# Side-chain edits in a minibinder against bacterial inositol-1-monophosphatase

The starting design is a helical minibinder of 79 residues, modelled with its first and fourth helices lying against a bacterial inositol-1-monophosphatase. All structures and effects on binding are computed, reflecting a prediction model's judgement of the interface rather than any measurement.

Target sequence: MSPELRVAVKAAKDAGAILKKHFHKNGNRVRYKAQGGPVSEVDLASNRLILRRLSDAFPDDHLLSEESDRAPLEIGDGATWIIDPLDGTTNYINGIPLFAVAIARIRKGIPELAVIYDPTHDELFTAEKGKGAYLNGKRIRVSKRSVAHGALFLAGRGYRNRDRETHRNIVTALELSMPYFRRLGTAAIMLAMVAAGRADGVILTGDKPWDTAAGVLLVREAGGKVTTYDGNPWLITSDDLVASNRVIHEKIVSTIRAERRKRKM

Starting binder sequence: QDKRSVTFYLLLLMKYRPQGKDADELIDRLFEVVEKNKGDDKVDLAERKKRFKAAYAGESDESDREWQKLSAELLKYDQ

This is the structural model for those sequences.
Amino acid sequence: MSPELRVAVKAAKDAGAILKKHFHKNGNRVRYKAQGGPVSEVDLASNRLILRRLSDAFPDDHLLSEESDRAPLEIGDGATWIIDPLDGTTNYINGIPLFAVAIARIRKGIPELAVIYDPTHDELFTAEKGKGAYLNGKRIRVSKRSVAHGALFLAGRGYRNRDRETHRNIVTALELSMPYFRRLGTAAIMLAMVAAGRADGVILTGDKPWDTAAGVLLVREAGGKVTTYDGNPWLITSDDLVASNRVIHEKIVSTIRAERRKRKM
Amino acid sequence: QDKRSVTFYLLLLMKYRPQGKDADELIDRLFEVVEKNKGDDKVDLAERKKRFKAAYAGESDESDREWQKLSAELLKYDQ
């Protein structure tokens, strides 16, 4: 475990403890309004803790988080850390215990280090490029399930996709061609579920790299495959992704291509 | 001097979605890094920057795809 991963793991666990402490399992929807309610203070506390730990340990690295409200003024020559201090905000405010802290370290546009921490289940997913993926210190790999043997497909909602109807049609086509389907409401968790072999594929569109980069590395290091919807290599700038156990990857990509072809006709 | 990377500038544009002069300033700085890093590559950076700015400002699926394509090409110049 590198010094970078050791610091990121401790930051993610301590931030996760803040999230868990303030999590209400039954949900108090009156208290979770978006306009400065308790969720925004918990988000900010998680964010401040992670940024402080990383900046103290790696002062030459860039830090960028979902909760940052302005561009940083100081510039290092190091890698870039991207942070989502609370992935799954809608789940969190409604008392659904599926949310995570996500941290990735990026160099030359490539994720090199990943942490996803699920505080309600105490599940720590980690990866470093070339060193495999781990859940609570145990090596994980993607599944080998095929469509014929009960593949579980996951999908994001696609909030930021301008063509929501095409995304809906793609998800519908995949649901009809896969034996099982779930939406879990958090990109980081869904990618971690594929990396752990609990689910077999996921599609995401409109998510940002702070939601996805850590999970992309986890899937890759677990022996999985990650591409764009068109089957091209995923890059930090990509707007969509397909991540899978490899076995079902071509089925997912070919289904997406067929649905996109129908729209153009 | 400017130690920022192509990755970092692209992430700033994606995160903050600046517009107008603020976007142009970040894009200009991005292309200064590309210029320093390209070495003997004969890419026409003035043409690429013009296309990049137009794609970034666009509000269509076509401009989004063009921006993603141009951004991907610029990543090859990342340190």

On binder helix 1, L11 sits among target L64, T80, P209 and I236, flanked by binder T7, F8 and M14. Binder K15 lies against target L64, E66 and W210 and hydrogen-bonds to the backbone of target E66 and S68. On helix 4, binder D64 forms a salt bridge with target R162, while the binder's tail meets target K108.

Every edit is to the binder, and each mutant is compared with its parent, the best design at that point.

## 1. L12W

L12W is predicted to be tolerated, and the parent stays. The leucine only grazes target L64, A71 and P72, whereas the tryptophan rests against target A71, P72 and I75. There appears to be room for a large ring here, but little reward for filling it.

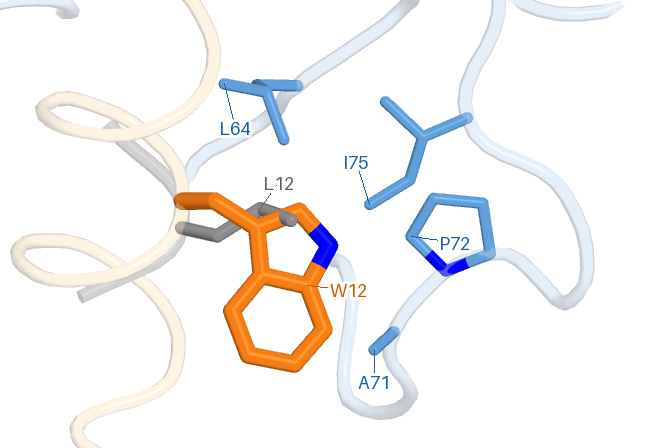
L12W is shown with the old side chain in gray, the new one in orange, and target L64, A71, P72 and I75 in blue. Dashes in these pictures mark polar contacts in a single prediction; the text follows the consensus of the predictions, so the two can differ.

## 2. F8H and K15L

The mutant carrying F8H and K15L outperforms the parent in silico and replaces it. Binder H8 keeps the phenylalanine's contact with target H62 and adds target T80. Binder L15 gives up the lysine's backbone hydrogen bonds but stays against target E66 and W210. A polar ring may suit the first site and an uncharged side chain the second, although neither edit can be credited alone.

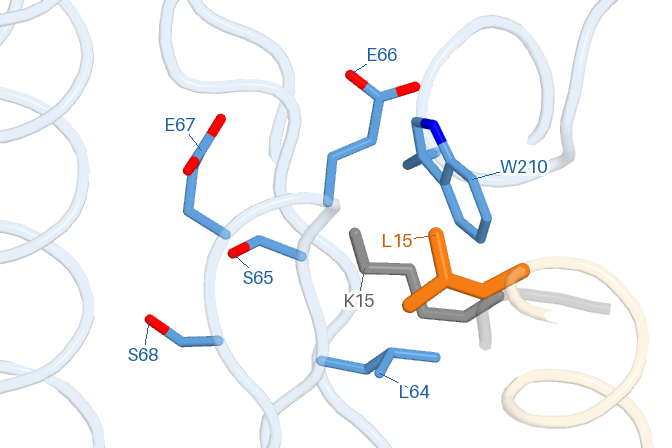
K15L is shown with target L64, E66, S68 and W210.

## 3. D61S and L75N

Together, D61S and L75N are predicted to be damaging, and both are dropped. Binder S61 still touches target R162 but cannot form the aspartate's salt bridge. Binder N75 exchanges the leucine's contacts with target L235, I236 and T237 for a hydrogen bond to that threonine, and the binder moves. Lost charge pairing, lost nonpolar contact or both could be responsible.

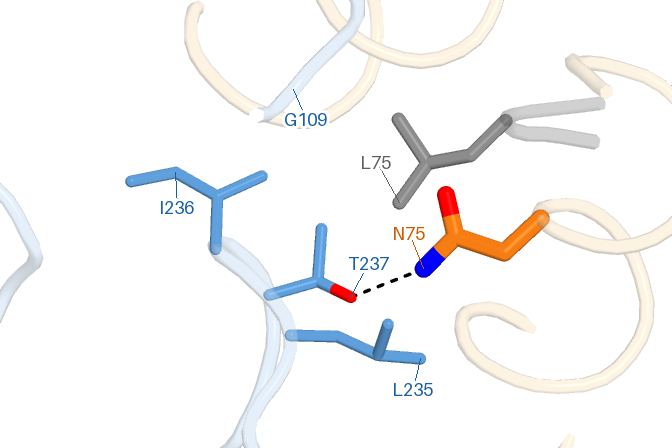
L75N is shown beside target L235, I236 and T237.

## 4. H8D and S60D

Combining H8D with S60D gives a mutant that underperforms in silico and is set aside. Binder D8 touches target I75 and hydrogen-bonds to target T80, but the ring contact with target H62 is gone. Binder position 60 has no lasting partner before or after. The contacts therefore suggest position 8 as the cause, though this pair cannot establish it.

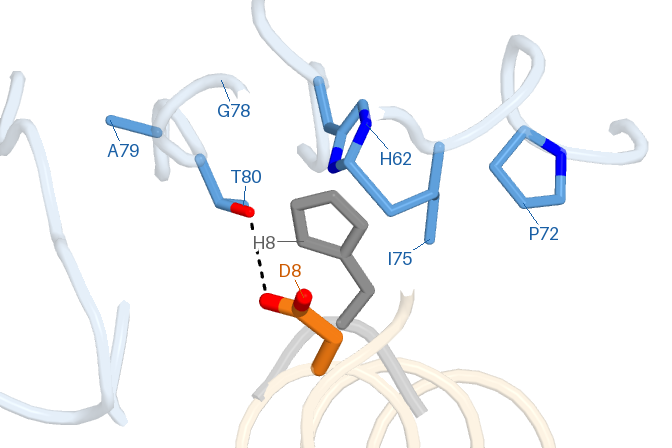
H8D is shown among target H62, I75 and T80.

## 5. Q19K

Q19K is predicted to be damaging to this parent, which is retained. Neither glutamine nor lysine engages the target consistently. The binder settles differently, with its L11 leaving target T80 and its L15 reaching target K208 and P209. Contacts at the edited position do not explain the result.

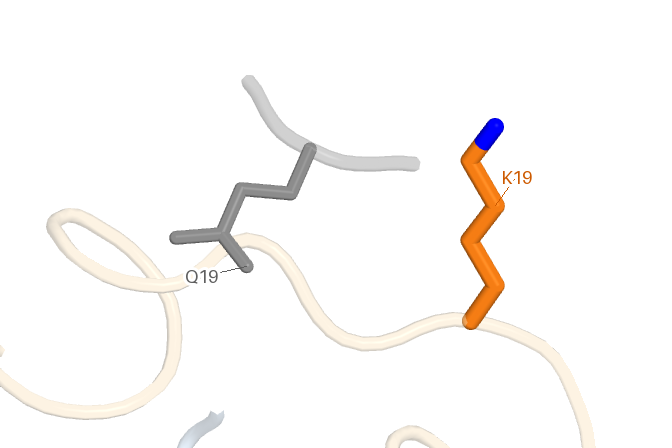
Q19K is shown with the old binder superimposed on the new pose and no target residue near enough to draw.

## 6. M14Y

The M14Y mutant underperforms in silico, so methionine stays. Tyrosine preserves contact with target P209 and T237 and adds a hydrogen bond to the latter's backbone, but loses target I236. A flexible methionine may follow this surface better than a rigid ring can, even a ring that brings a hydrogen bond.

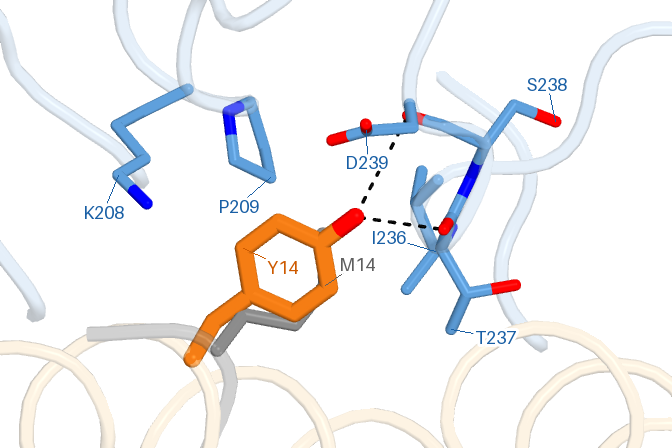
M14Y is shown with target P209, I236 and T237.

## 7. L12F

For L12F the predicted effect is damaging, and the edit is discarded. In this parent the leucine touches target D69; phenylalanine instead meets target A71 and L73 as the binder repositions. Bulk alone is an unlikely explanation, since the larger tryptophan is tolerated in the starting design. Ring shape or the changed parent may matter.

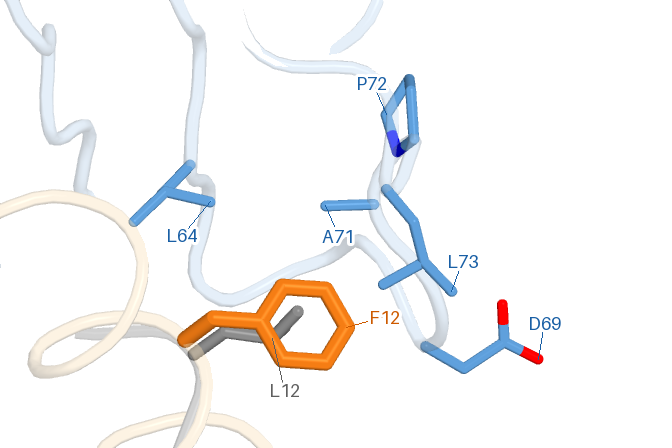
L12F is shown near target D69, A71 and L73.

## 8. P18K

P18K is predicted to be advantageous, and this mutant becomes the parent. Proline only brushes target K208, whereas lysine forms a salt bridge with target E66. Binder K21 also gains a hydrogen bond to the backbone of target D69. The positive charge plausibly complements this acidic loop, and removing proline, which lacks a backbone amide hydrogen, may also ease helix 1.

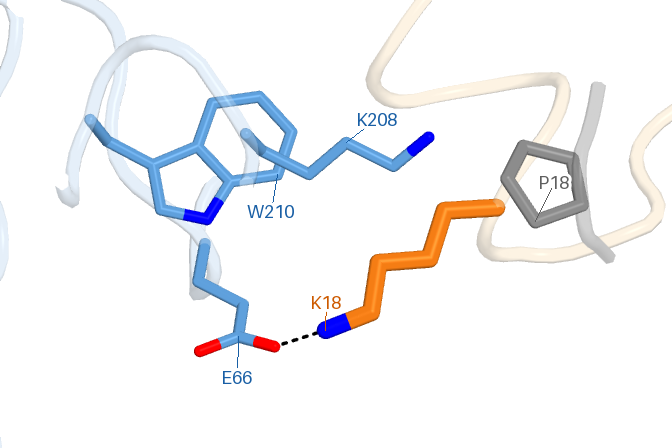
P18K is shown with target E66, K208 and W210.

## 9. S5Q and D61Q

With S5Q and D61Q, the mutant matches the parent in silico and is not carried forward. Where binder S5 skims target G76, glutamine contacts target I75 and hydrogen-bonds to the backbone of target G78. Binder Q61 stays against target R162, losing both the salt bridge and the aspartate's like-charge proximity to target D163. Gains and losses may cancel, or each may be small.

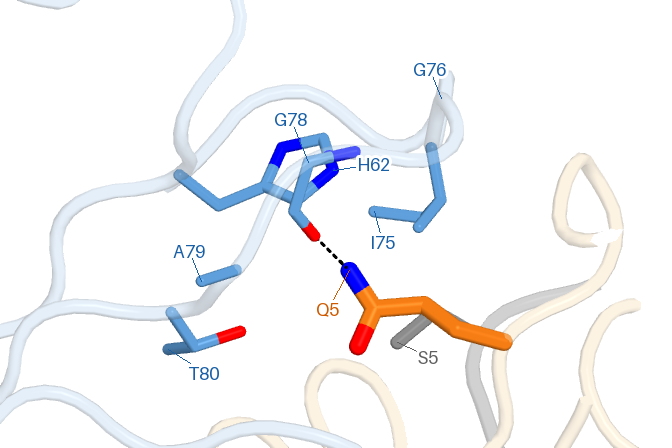
S5Q is shown beside target I75, G76 and G78.

## 10. S60E

S60E is predicted to be neutral, leaving the parent in place. Serine and glutamate alike make only glancing contact with target R162. An opposite charge nearby seems to offer little when no salt bridge forms.

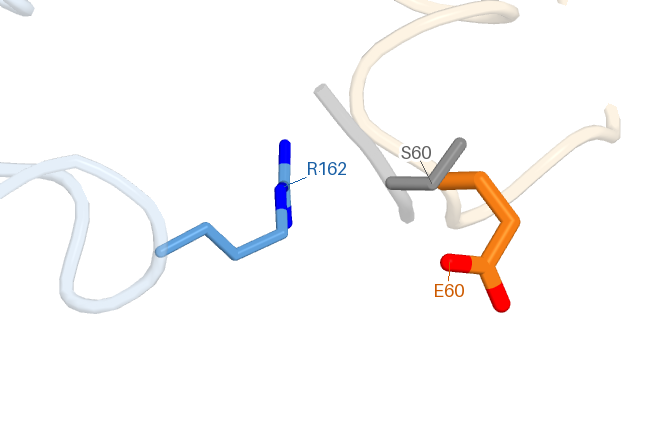
S60E is shown with target R162.

## 11. L11V

L11V is predicted to be severely damaging and is rejected. The parent's leucine nestles among target T80, I82, P209 and I236. With valine, the binder cannot be placed reliably, so there are no new contacts to interpret. Valine is shorter and less favorable in helices, and it probably fails to fill this largely nonpolar pocket.

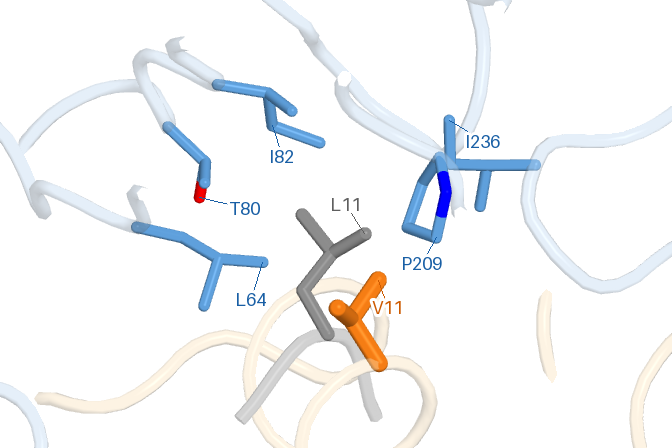
L11V is shown with target L64, T80, I82, P209 and I236.

## 12. S60D

On its own, S60D performs like the parent in silico, and serine is kept. Aspartate, like serine, stays at the fringe of target R162. This strengthens the inference that H8D causes the loss in mutant 4, although the two parents differ.

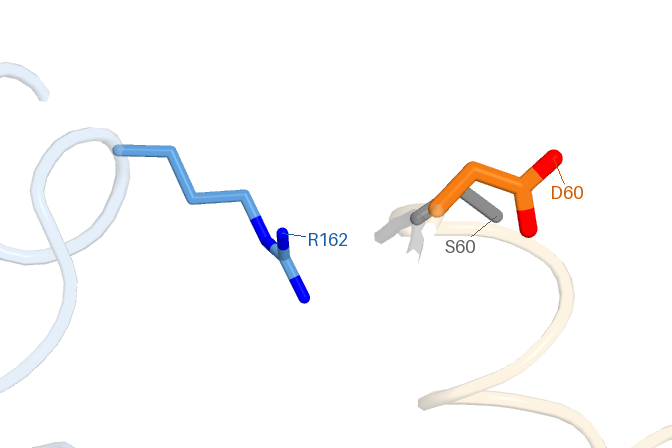
S60D is shown with target R162.

## 13. D2K and L15H

The D2K and L15H mutant underperforms by a wide margin in silico, and neither edit is kept. Binder position 2 goes from no persistent contact to skimming target I75 and G76. Binder H15 retains target E66 and W210 and hydrogen-bonds to the backbone of target S68, but loses target L64. Helix 4 also sheds packing against target R162 and L235. Replacing leucine with a polar ring is the likelier cause, but the edits are not separated.

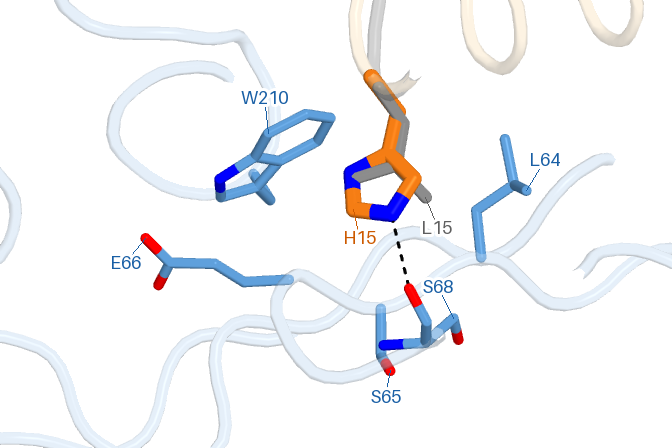
L15H is shown among target L64, E66, S68 and W210.

## 14. Q19K

Made on the current parent, Q19K is predicted to be advantageous and is carried forward. Here the glutamine already hydrogen-bonds to the backbone of target S68. Lysine keeps that bond, adds one to the backbone of target E66 and forms a salt bridge with target D69. The same edit underperforms in mutant 5, whose parent differs only in lacking P18K. That substitution may bring position 19 within reach of the acidic loop.

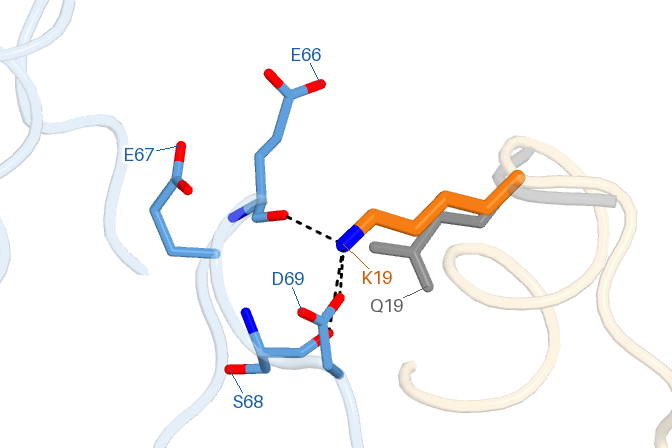
Q19K is shown beside target E66, E67, S68 and D69.

## 15. R65E

The charge reversal R65E is predicted to be tolerated, and the parent stands. Neither side chain holds a contact with the target, which probably explains the indifference. Binder Y16 gains contact with target D69, including a backbone hydrogen bond, without a computed benefit.

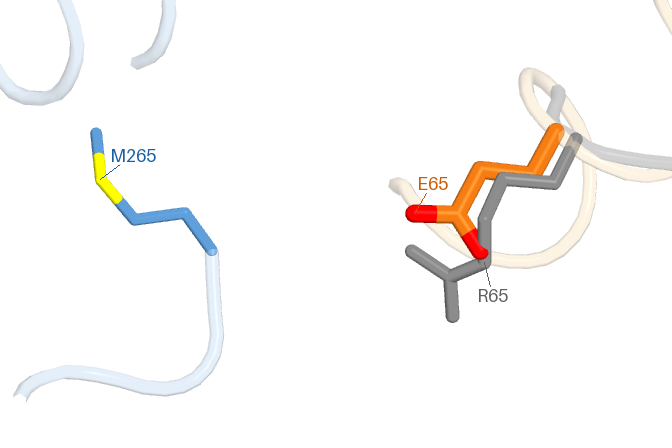
R65E is shown with target M265.

## The final design

The best design is mutant 14, which carries F8H, K15L, P18K and Q19K. It far outperforms the starting design in silico, and its interface is predicted with confidence.

Final binder sequence: QDKRSVTHYLLLLMLYRKKGKDADELIDRLFEVVEKNKGDDKVDLAERKKRFKAAYAGESDESDREWQKLSAELLKYDQ

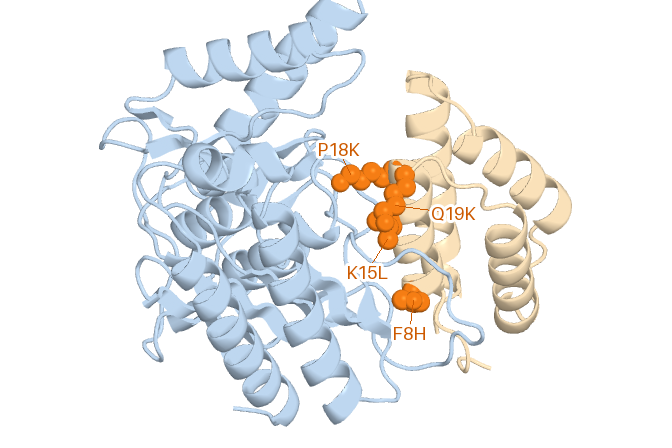
The final complex is shown with the target in pale blue, the binder in pale orange and the side chains that differ from the start as orange spheres.

## What the predictions favor

The predictions favor a nonpolar center on helix 1. Binder L11, set against target T80, I82, P209 and I236, is the clearest anchor. Beside it, methionine is preferred to tyrosine at binder position 14. Leucine at binder position 15 suits target L64 and W210, and histidine at position 8 suits target H62 and T80, although the evidence for both comes from paired edits.

At the end of that helix, lysines at binder positions 18 and 19 complement target E66 and D69, with the second helping only once the first has replaced proline. On helix 4, the favored design keeps binder D61 and D64 paired with target R162 and binder L75 against target I236. None of these three is tested alone, and glutamine at position 61 is tolerated alongside S5Q.

The predictions argue against shortening binder L11 to valine and, less directly, against aspartate at position 8, histidine at 15 and the pairing of serine at 61 with asparagine at 75. Aromatic rings at binder position 12 are neutral at best, and acidic residues at 60 or 65 add nothing. Across these mutants, a new hydrogen bond does not appear to repay the loss of well-fitted nonpolar contact.